Substitutions in a minibinder against a Borrelia cytosolic protein

The target was a cytosolic protein from Borrelia, or possibly one domain of it.

Target sequence: MMVGIGLAVTDSIKRYSKPMLLFKRDLIKNRTNASYEKKIDRKNSTKFEGVFLLKSEENIELFNSNVYIREIRAKVYTLSTLDFNREDQVLIGDNWMEIISLVKYFDVYFYGKVGYTILMLRKL

Starting minibinder, 77 residues: SQLEVQREYEKIIKKHIKSKGKMSEEELYDLVLGVYSEKRGNGHPLLFANVYLDYKNLMSEEQKKIVKKVASRLFFK

In silico complex, binder last:
């Protein structure tokens, strides 16, 4: 997927990206028992841009040999270099999504530019 | 809608996979271009690339090369 597809993906991300919000999962002190929990901090978001693609049901059935693939309901393609992690949440329009996996592509054909990231999302 | 365009590209990619290498670059390009042209701005190239990435593990190396050539031609338009 190097030259032809890589150029298509990068160019399309640049042209079709829309604003989105990243909500990080952070340690939050439980005020009741003085312990810490990892929770989404809904008070703090970071803006980024990406292309939001819903998965079709036909596509899901073809990859049905892996249970976690069934949970993937959408993808985001982004040029953003934010620190995306599993269990972080993304708000896209009115859609709350959770990152269940991600793939980062670094391609020498970008000549010193960071490649692109695919966020695999489930619906919340 | 985006889902309708993805489904059309999925049908084309599945036909390519089932052809076991008998679908030529020109045949594939004509089908893909048809969807891209008919849907106008709704058929942007990332949708085709996304379908390819989802299905590439079901393709031979020759089939992958054909899809990559079609993708390149589509972007040159």
């Amino acid at each position: 997927m190097m030259v032809g597809i890589g150029l298509a993906v990068t160019d399309s991300i640049k042209r079709y990206s829309k604003p989105m919000l990243l909500f990080k999962r952070d340690l939050i002190k439980n005020r009741t028992n003085a312990s810490y929990e990892k929770k989404i901090d809904r008070k703090n978001s970071t803006k980024f841009e990406g292309v939001f693609l819903l998965k079709s049901e036909e596509n899901i059935e073809l990859f049905n040999s892996n249970v976690y693939i069934r949970e993937i309901r959408a993808k985001v393609y982004t040029l953003s270099t934010l620190d995306f992690n599993r269990e972080d949440q993304v708000l896209i329009g009115d859609n709350w999504m959770e990152i269940i996996s991600l793939v980062k592509y670094f391609d020498v054909y970008f000549y010193g530019k960071v490649g692109y990231t695919i966020l695999m999302l489930r619906k919340l | 809608s985006q889902l309708e365009v993805q489904r059309e590209y999925e049908k084309i990619i599945k036909k390519h996979i089932k052809s076991k290498g008998k679908m030529s670059e020109e045949e594939l390009y004509d089908l893909v271009l048809g969807v891209y042209s008919e849907k106008r701005g709704n058929g942007h190239p990332l949708l085709f690339a996304n379908v390819y990435l989802d299905y590439k593990n079901l393709m031979s190396e020759e089939q992958k090369k054909i899809v990559k050539k079609v993708a390149s031609r589509l972007f040159f338009k």

The site included a helical stretch of the target from I5 to Y16, strand residues V51 to L54, K75 and Y77, and the loop around S56 to L62. The starting binder met it with helices 1, 3 and 4. Nothing was assayed, and all structures and effects on binding were a model's predictions. Each mutant was made from the working design, meaning the best binder up to that point, and compared with it. Substitutions were always in the binder.

1. The binder was changed by N50→S, and predicted binding was impaired. In helix 3, N50 had rested against target L53 and Y77 and hydrogen-bonded to K75 and Y77. The mutant could not be placed reliably, but serine was probably too short to do all that the amide had done.

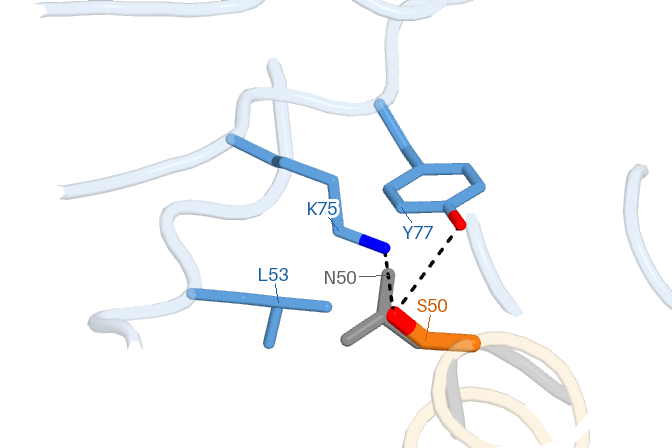
N50→S with the old side chain in gray, the new one in orange, and target L53, K75 and Y77 in blue. In every panel, a dashed line is a polar contact in that particular model; a bond that most other predictions lack is treated as absent in the text.

2. With Y55→N in place, predicted binding fell sharply. Y55, also in helix 3, had leaned on target L62. The mutant's binding geometry was uncertain; a small polar amide presumably made a poor replacement for an aromatic ring against leucine.

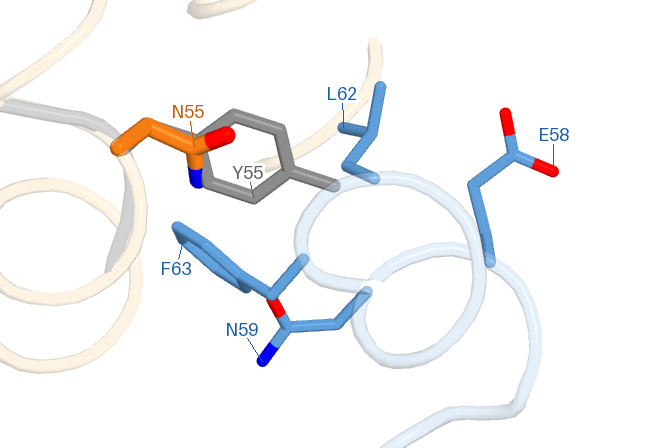
Y55→N laid onto the earlier pose, near target E58, N59, L62 and F63.

3. With E10→L in place, the binder was predicted to underperform the working design. E10 in helix 1 had hydrogen-bonded to target S56. A leucine side chain cannot make that bond, a plausible cause, although no dependable complex emerged to confirm it.

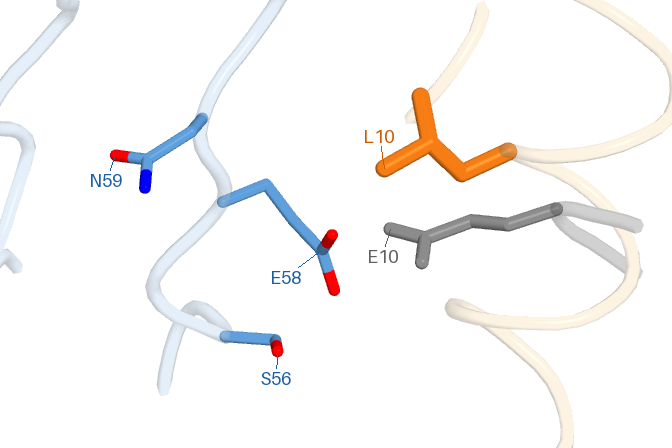
E10→L beside target S56, E58 and N59.

4. The substitution L46→Q brought a large impairment in predicted binding. From helix 3, L46 had nestled among target V9, S12, V51, L53 and Y77, with its backbone hydrogen-bonded to S12. The mutant's placement was unresolved, but burying a polar amide in this mostly nonpolar patch was likely costly.

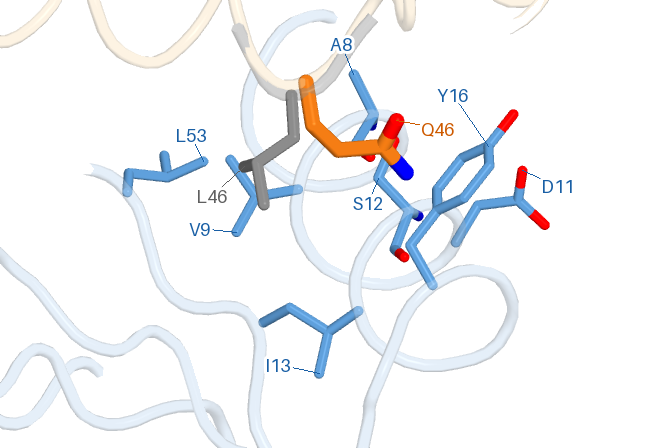
L46→Q laid onto the earlier pose, among target V9, S12, Y16 and L53.

5. With E10→V in place, computed binding fell. Like leucine, valine had no side-chain group to bond with target S56, and the docking was again uncertain. Valine also suits helices poorly, but the missing polar contact would account for both results.

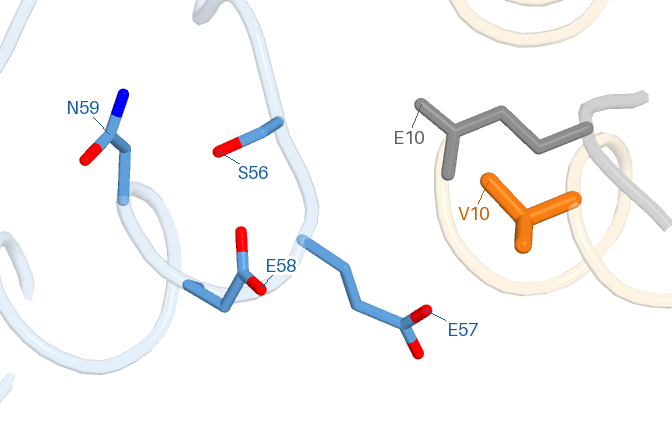
E10→V beside target S56, E57, E58 and N59.

6. With R7→P in place, the modelled binder appeared to fall far short of the working design. R7 had made no lasting contact with the target, and the mutant had no well-defined position. Proline probably distorted helix 1, where binder Q2, Q6 and E10 supplied hydrogen bonds to the target.

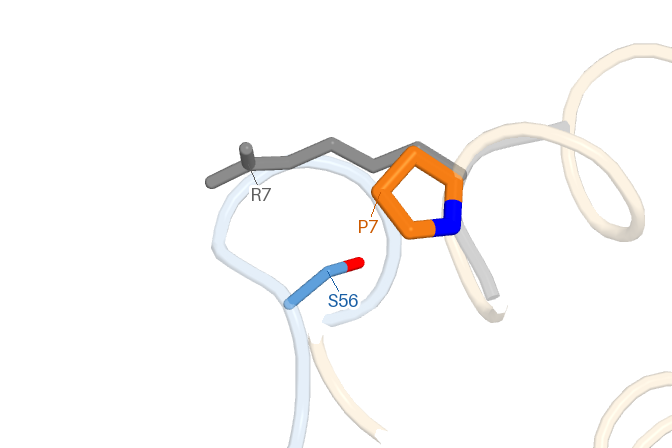
R7→P laid onto the earlier pose, near target S56.

7. The binder was changed by L46→S. What followed for predicted binding was severe impairment. No trustworthy complex was obtained, but serine could hardly have filled leucine's space between target V9, V51, L53 and Y77. Together with the glutamine result, this suggested a need for nonpolar bulk.

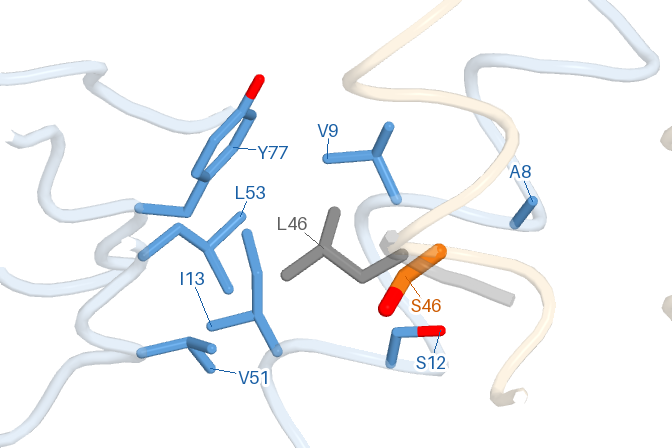
L46→S laid onto the earlier pose, among target V9, S12, V51, L53 and Y77.

8. With D54→Q in place, expected binding dropped steeply. D54 in helix 3 had formed a salt bridge with target K75, and had touched and hydrogen-bonded to N59. The new contacts could not be established, though glutamine, being neutral and longer, would have given up the charge pairing and perhaps fitted less well.

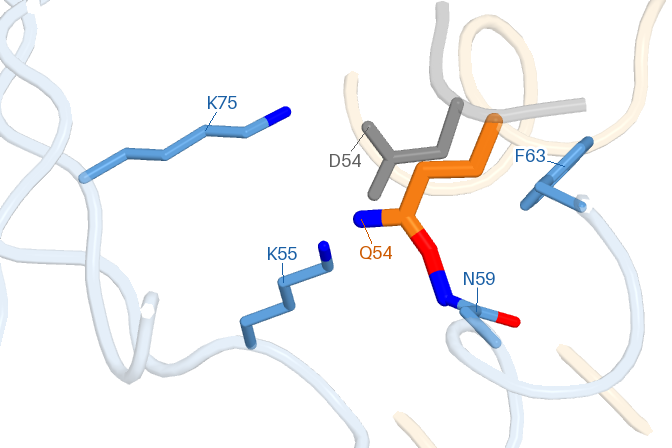
D54→Q near target K55, N59, F63 and K75.

9. With A71→E in place, the binder was predicted to trail the working design by a wide margin. A71 in helix 4 had sat against target I5. The mutant did not dock convincingly, possibly because a larger, charged side chain was unwelcome beside isoleucine. The starting sequence remained the working design.

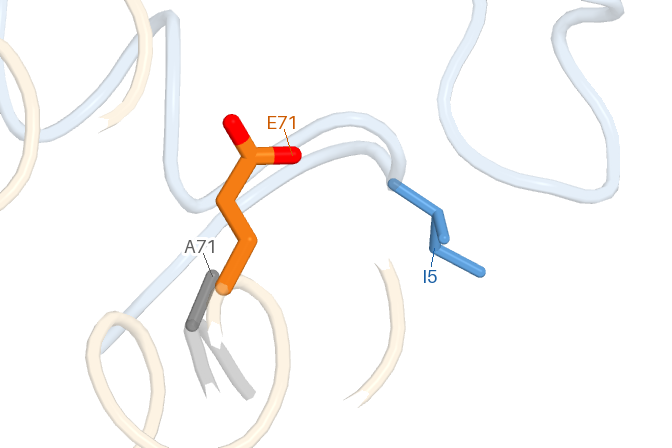
A71→E next to target I5.

10. The binder was changed by G43→M, and predicted binding was enhanced. The loop glycine had made no stable contact, whereas methionine lay against target Y16, plausibly giving the ring a good nonpolar partner. The binder also shifted: its N42 gained packing and a backbone hydrogen bond with Y16, and its F76 reached target G4. Binder H44 left Y16, and binder K14 lost its salt bridge to target E58. This mutant became the working design.

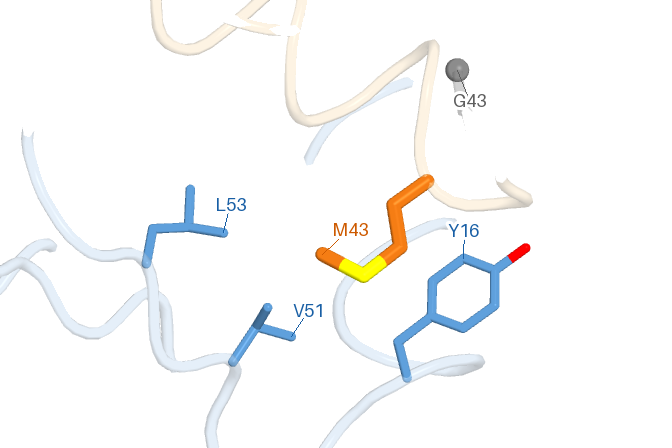
G43→M near target Y16, V51 and L53, with the old binder laid onto the new pose.

11. With F76→V in place, predicted binding rose. In helix 4, F76 had covered target G4, L7 and A8, while the smaller valine met G4 and I5. Binder M43 gained target V51, but binder N42 lost target Y16 and binder L46 lost target V9. This mixed exchange did not clearly explain the gain. V76 was carried forward with M43.

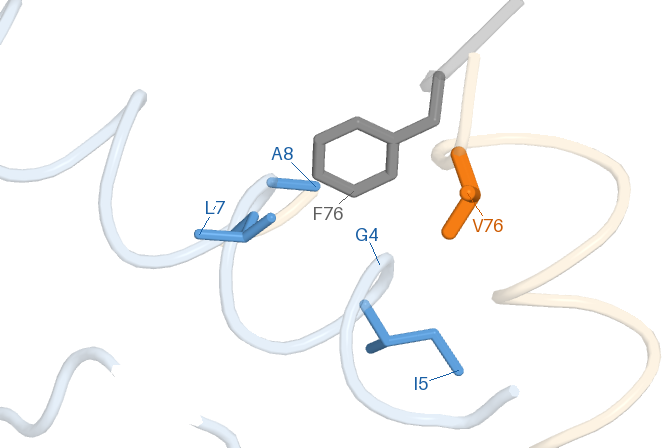
F76→V beside target G4, I5, L7 and A8.

12. With N50→S in place on this newer background, the binder was predicted to underperform the working design badly. Serine hydrogen-bonded to target K75 through side chain and backbone and still touched Y77, but lacked asparagine's bond to Y77 and its packing against target L53. Those losses apparently outweighed a new contact between binder L53 and target Y105.

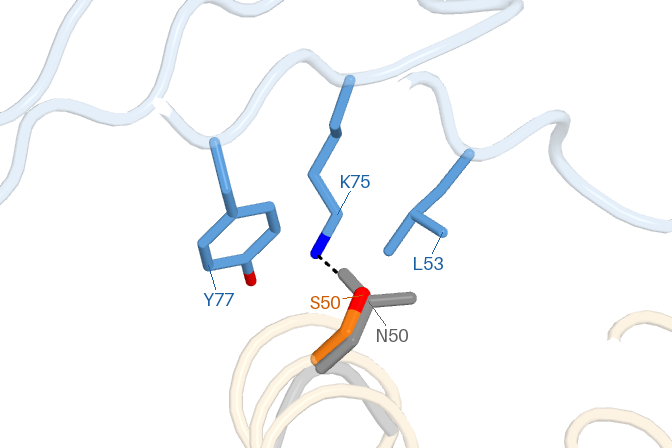
N50→S among target L53, K75 and Y77.

13. The binder was changed by A49→V + D54→G + V76→I, and computed binding was greatly impaired. A49 in helix 3 had only grazed target V9, whereas valine reached M1, M2, I5 and V9. I76 kept the contacts with target G4 and I5, and binder L46 gained target L53. G54, however, gave up the links to target N59 and K75 and may have loosened its helix. It was the likeliest cause, though it was not tested alone.

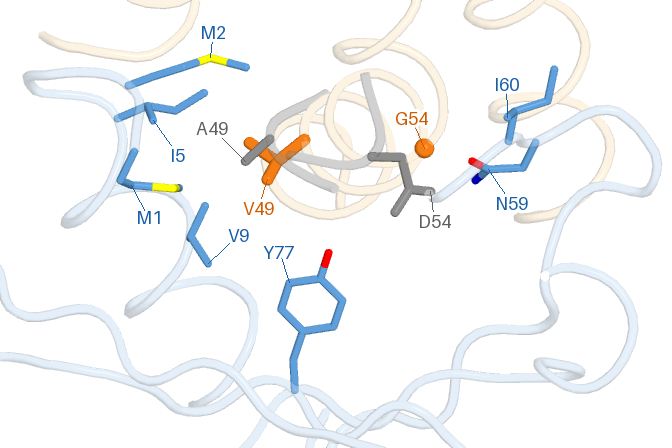
A49→V + D54→G near target M1, M2, I5, V9 and N59.

14. With L3→D + A49→F + D54→N in place, modelled binding fell. In helix 1, L3 had brushed target L54 and S56, and aspartate brushed only S56. F49 lay against target I5 and V9. N54 touched target N59 without the former hydrogen bond, and held K75 by a hydrogen bond instead of a salt bridge. Binder N42, L53 and F75 gained contacts, while P45 and V76 lost theirs on the target helix. The result fitted a need for charge at position 54 without isolating it.

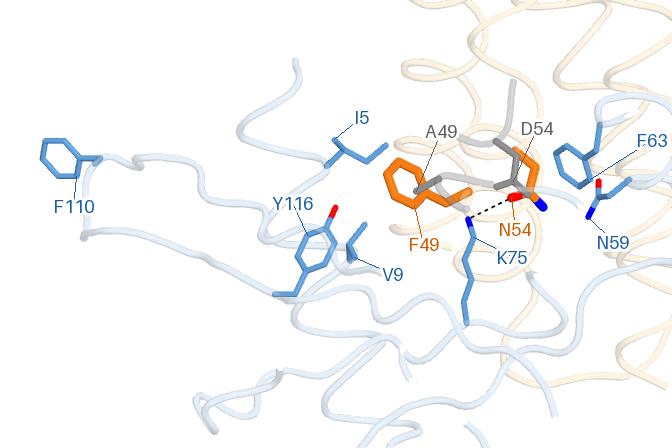
D54→N + A49→F near target I5, V9, N59, F63 and K75.

15. With L3→K + F48→V + K56→Y in place, the binder was predicted to lag far behind the working design. K3 lost leucine's faint contact with target L54 and S56, and positions 48 and 56 in helix 3 had no persistent contact before or after. Elsewhere, binder E10, M43 and V76 let go of target S56, V51 and G4, respectively, while binder K14, N50 and D54 gained contacts. These changes offered no clear reason for so large a drop.

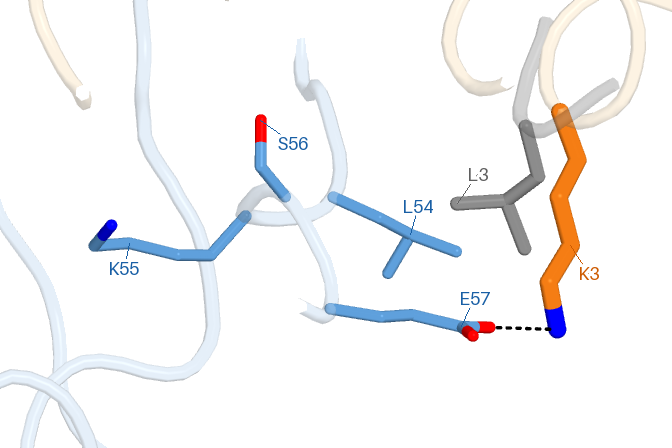
L3→K beside target L54, K55, S56 and E57.

16. The binder was changed by K68→D + K69→H + V76→F. What followed for predicted binding was enhancement. In helix 4, K68 had touched only target M2; aspartate also touched G4 and hydrogen-bonded to the backbone of G4 and I5. A carboxylate suits the free backbone NH groups at the start of a helix, so it may have capped the target helix. Position 69 stayed out of steady contact, and the restored F76 traded target G4 and I5 for L7, A8 and D11. As the pose shifted, binder Q2, N42 and L46 regained contacts with target L54, Y16 and V9, respectively, and binder E10 lost its bond to target S56. No substitution could be credited alone, and all three were carried forward.

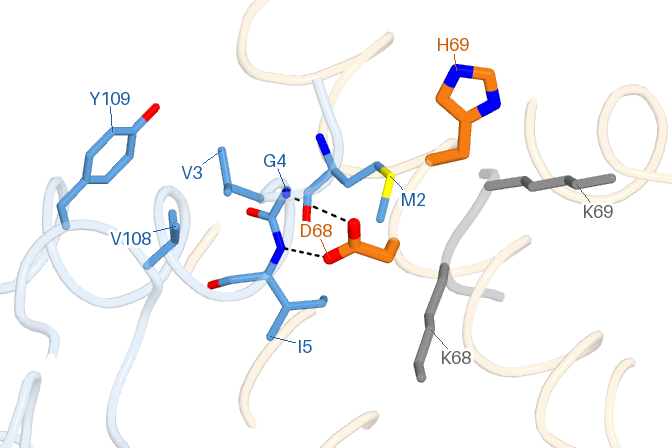
K68→D + K69→H near target M2, V3, G4 and I5.

17. With Q2→A + N42→E + M43→A in place, predicted binding fell a long way. Q2 in helix 1 had touched target L53 and bonded to the backbone of L54. In the binder's loop, N42 had held target Y16 by packing and a backbone hydrogen bond, and M43 had spanned target Y16 and V51. None of the replacements kept a regular contact, which probably explained the drop, though their shares could not be separated. Binder K56 also lost target Y105, while the L46 backbone gained a bond to target S12.

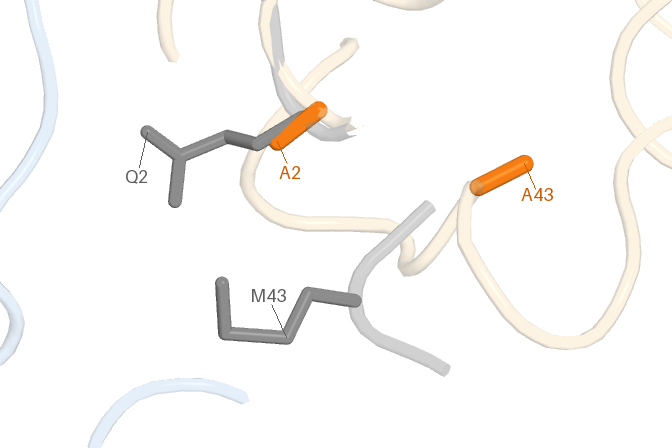
M43→A + Q2→A, with the old binder laid onto the new pose and no target residue near enough to draw.

The best design overall was mutant 16, predicted to bind far better than the start and modelled with a confident interface. Its net changes were G43→M + K68→D + K69→H, since position 76 had returned to phenylalanine.

Final sequence: SQLEVQREYEKIIKKHIKSKGKMSEEELYDLVLGVYSEKRGNMHPLLFANVYLDYKNLMSEEQKKIVDHVASRLFFK

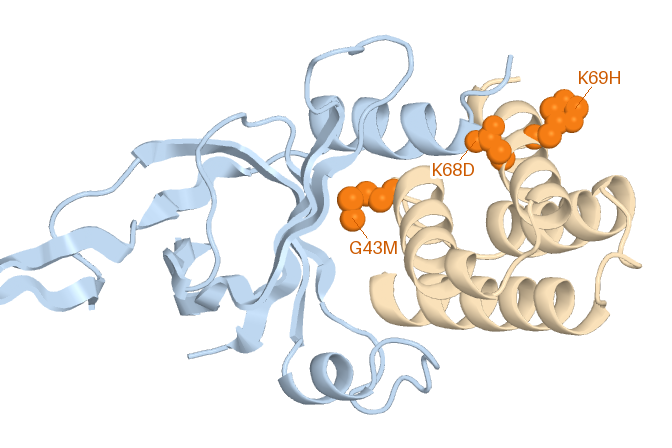
The final complex, with the target in pale blue, the binder in pale orange and side chains that differ from the start as orange spheres.

The predictions favored an interface centered on binder helix 3. That meant nonpolar bulk at L46 between the target's helix and strands, an amide at N50 reaching target K75 and Y77, a carboxylate at D54 facing target K75, and a ring at Y55 against target L62. In helix 1, Q2 and Q6 supplied hydrogen bonds to the backbone of target L54, though neither was tested alone.

Around that core, the predictions favored methionine at binder position 43 against target Y16 and V51 and, less certainly, aspartate at 68 by the start of the target helix. The choice at 76 seemed to depend on context: valine beat phenylalanine as a single substitution, yet the best design carried phenylalanine alongside D68 and H69.

They disfavored polar residues at 46, smaller ones at 50 or 55, loss of the charge at 54, glutamate at 71, proline within helix 1, and replacing Q2, N42 and M43 together. Nonpolar residues at 10 also lowered predicted binding in the starting design, although E10 no longer bonded to target S56 in the final pose.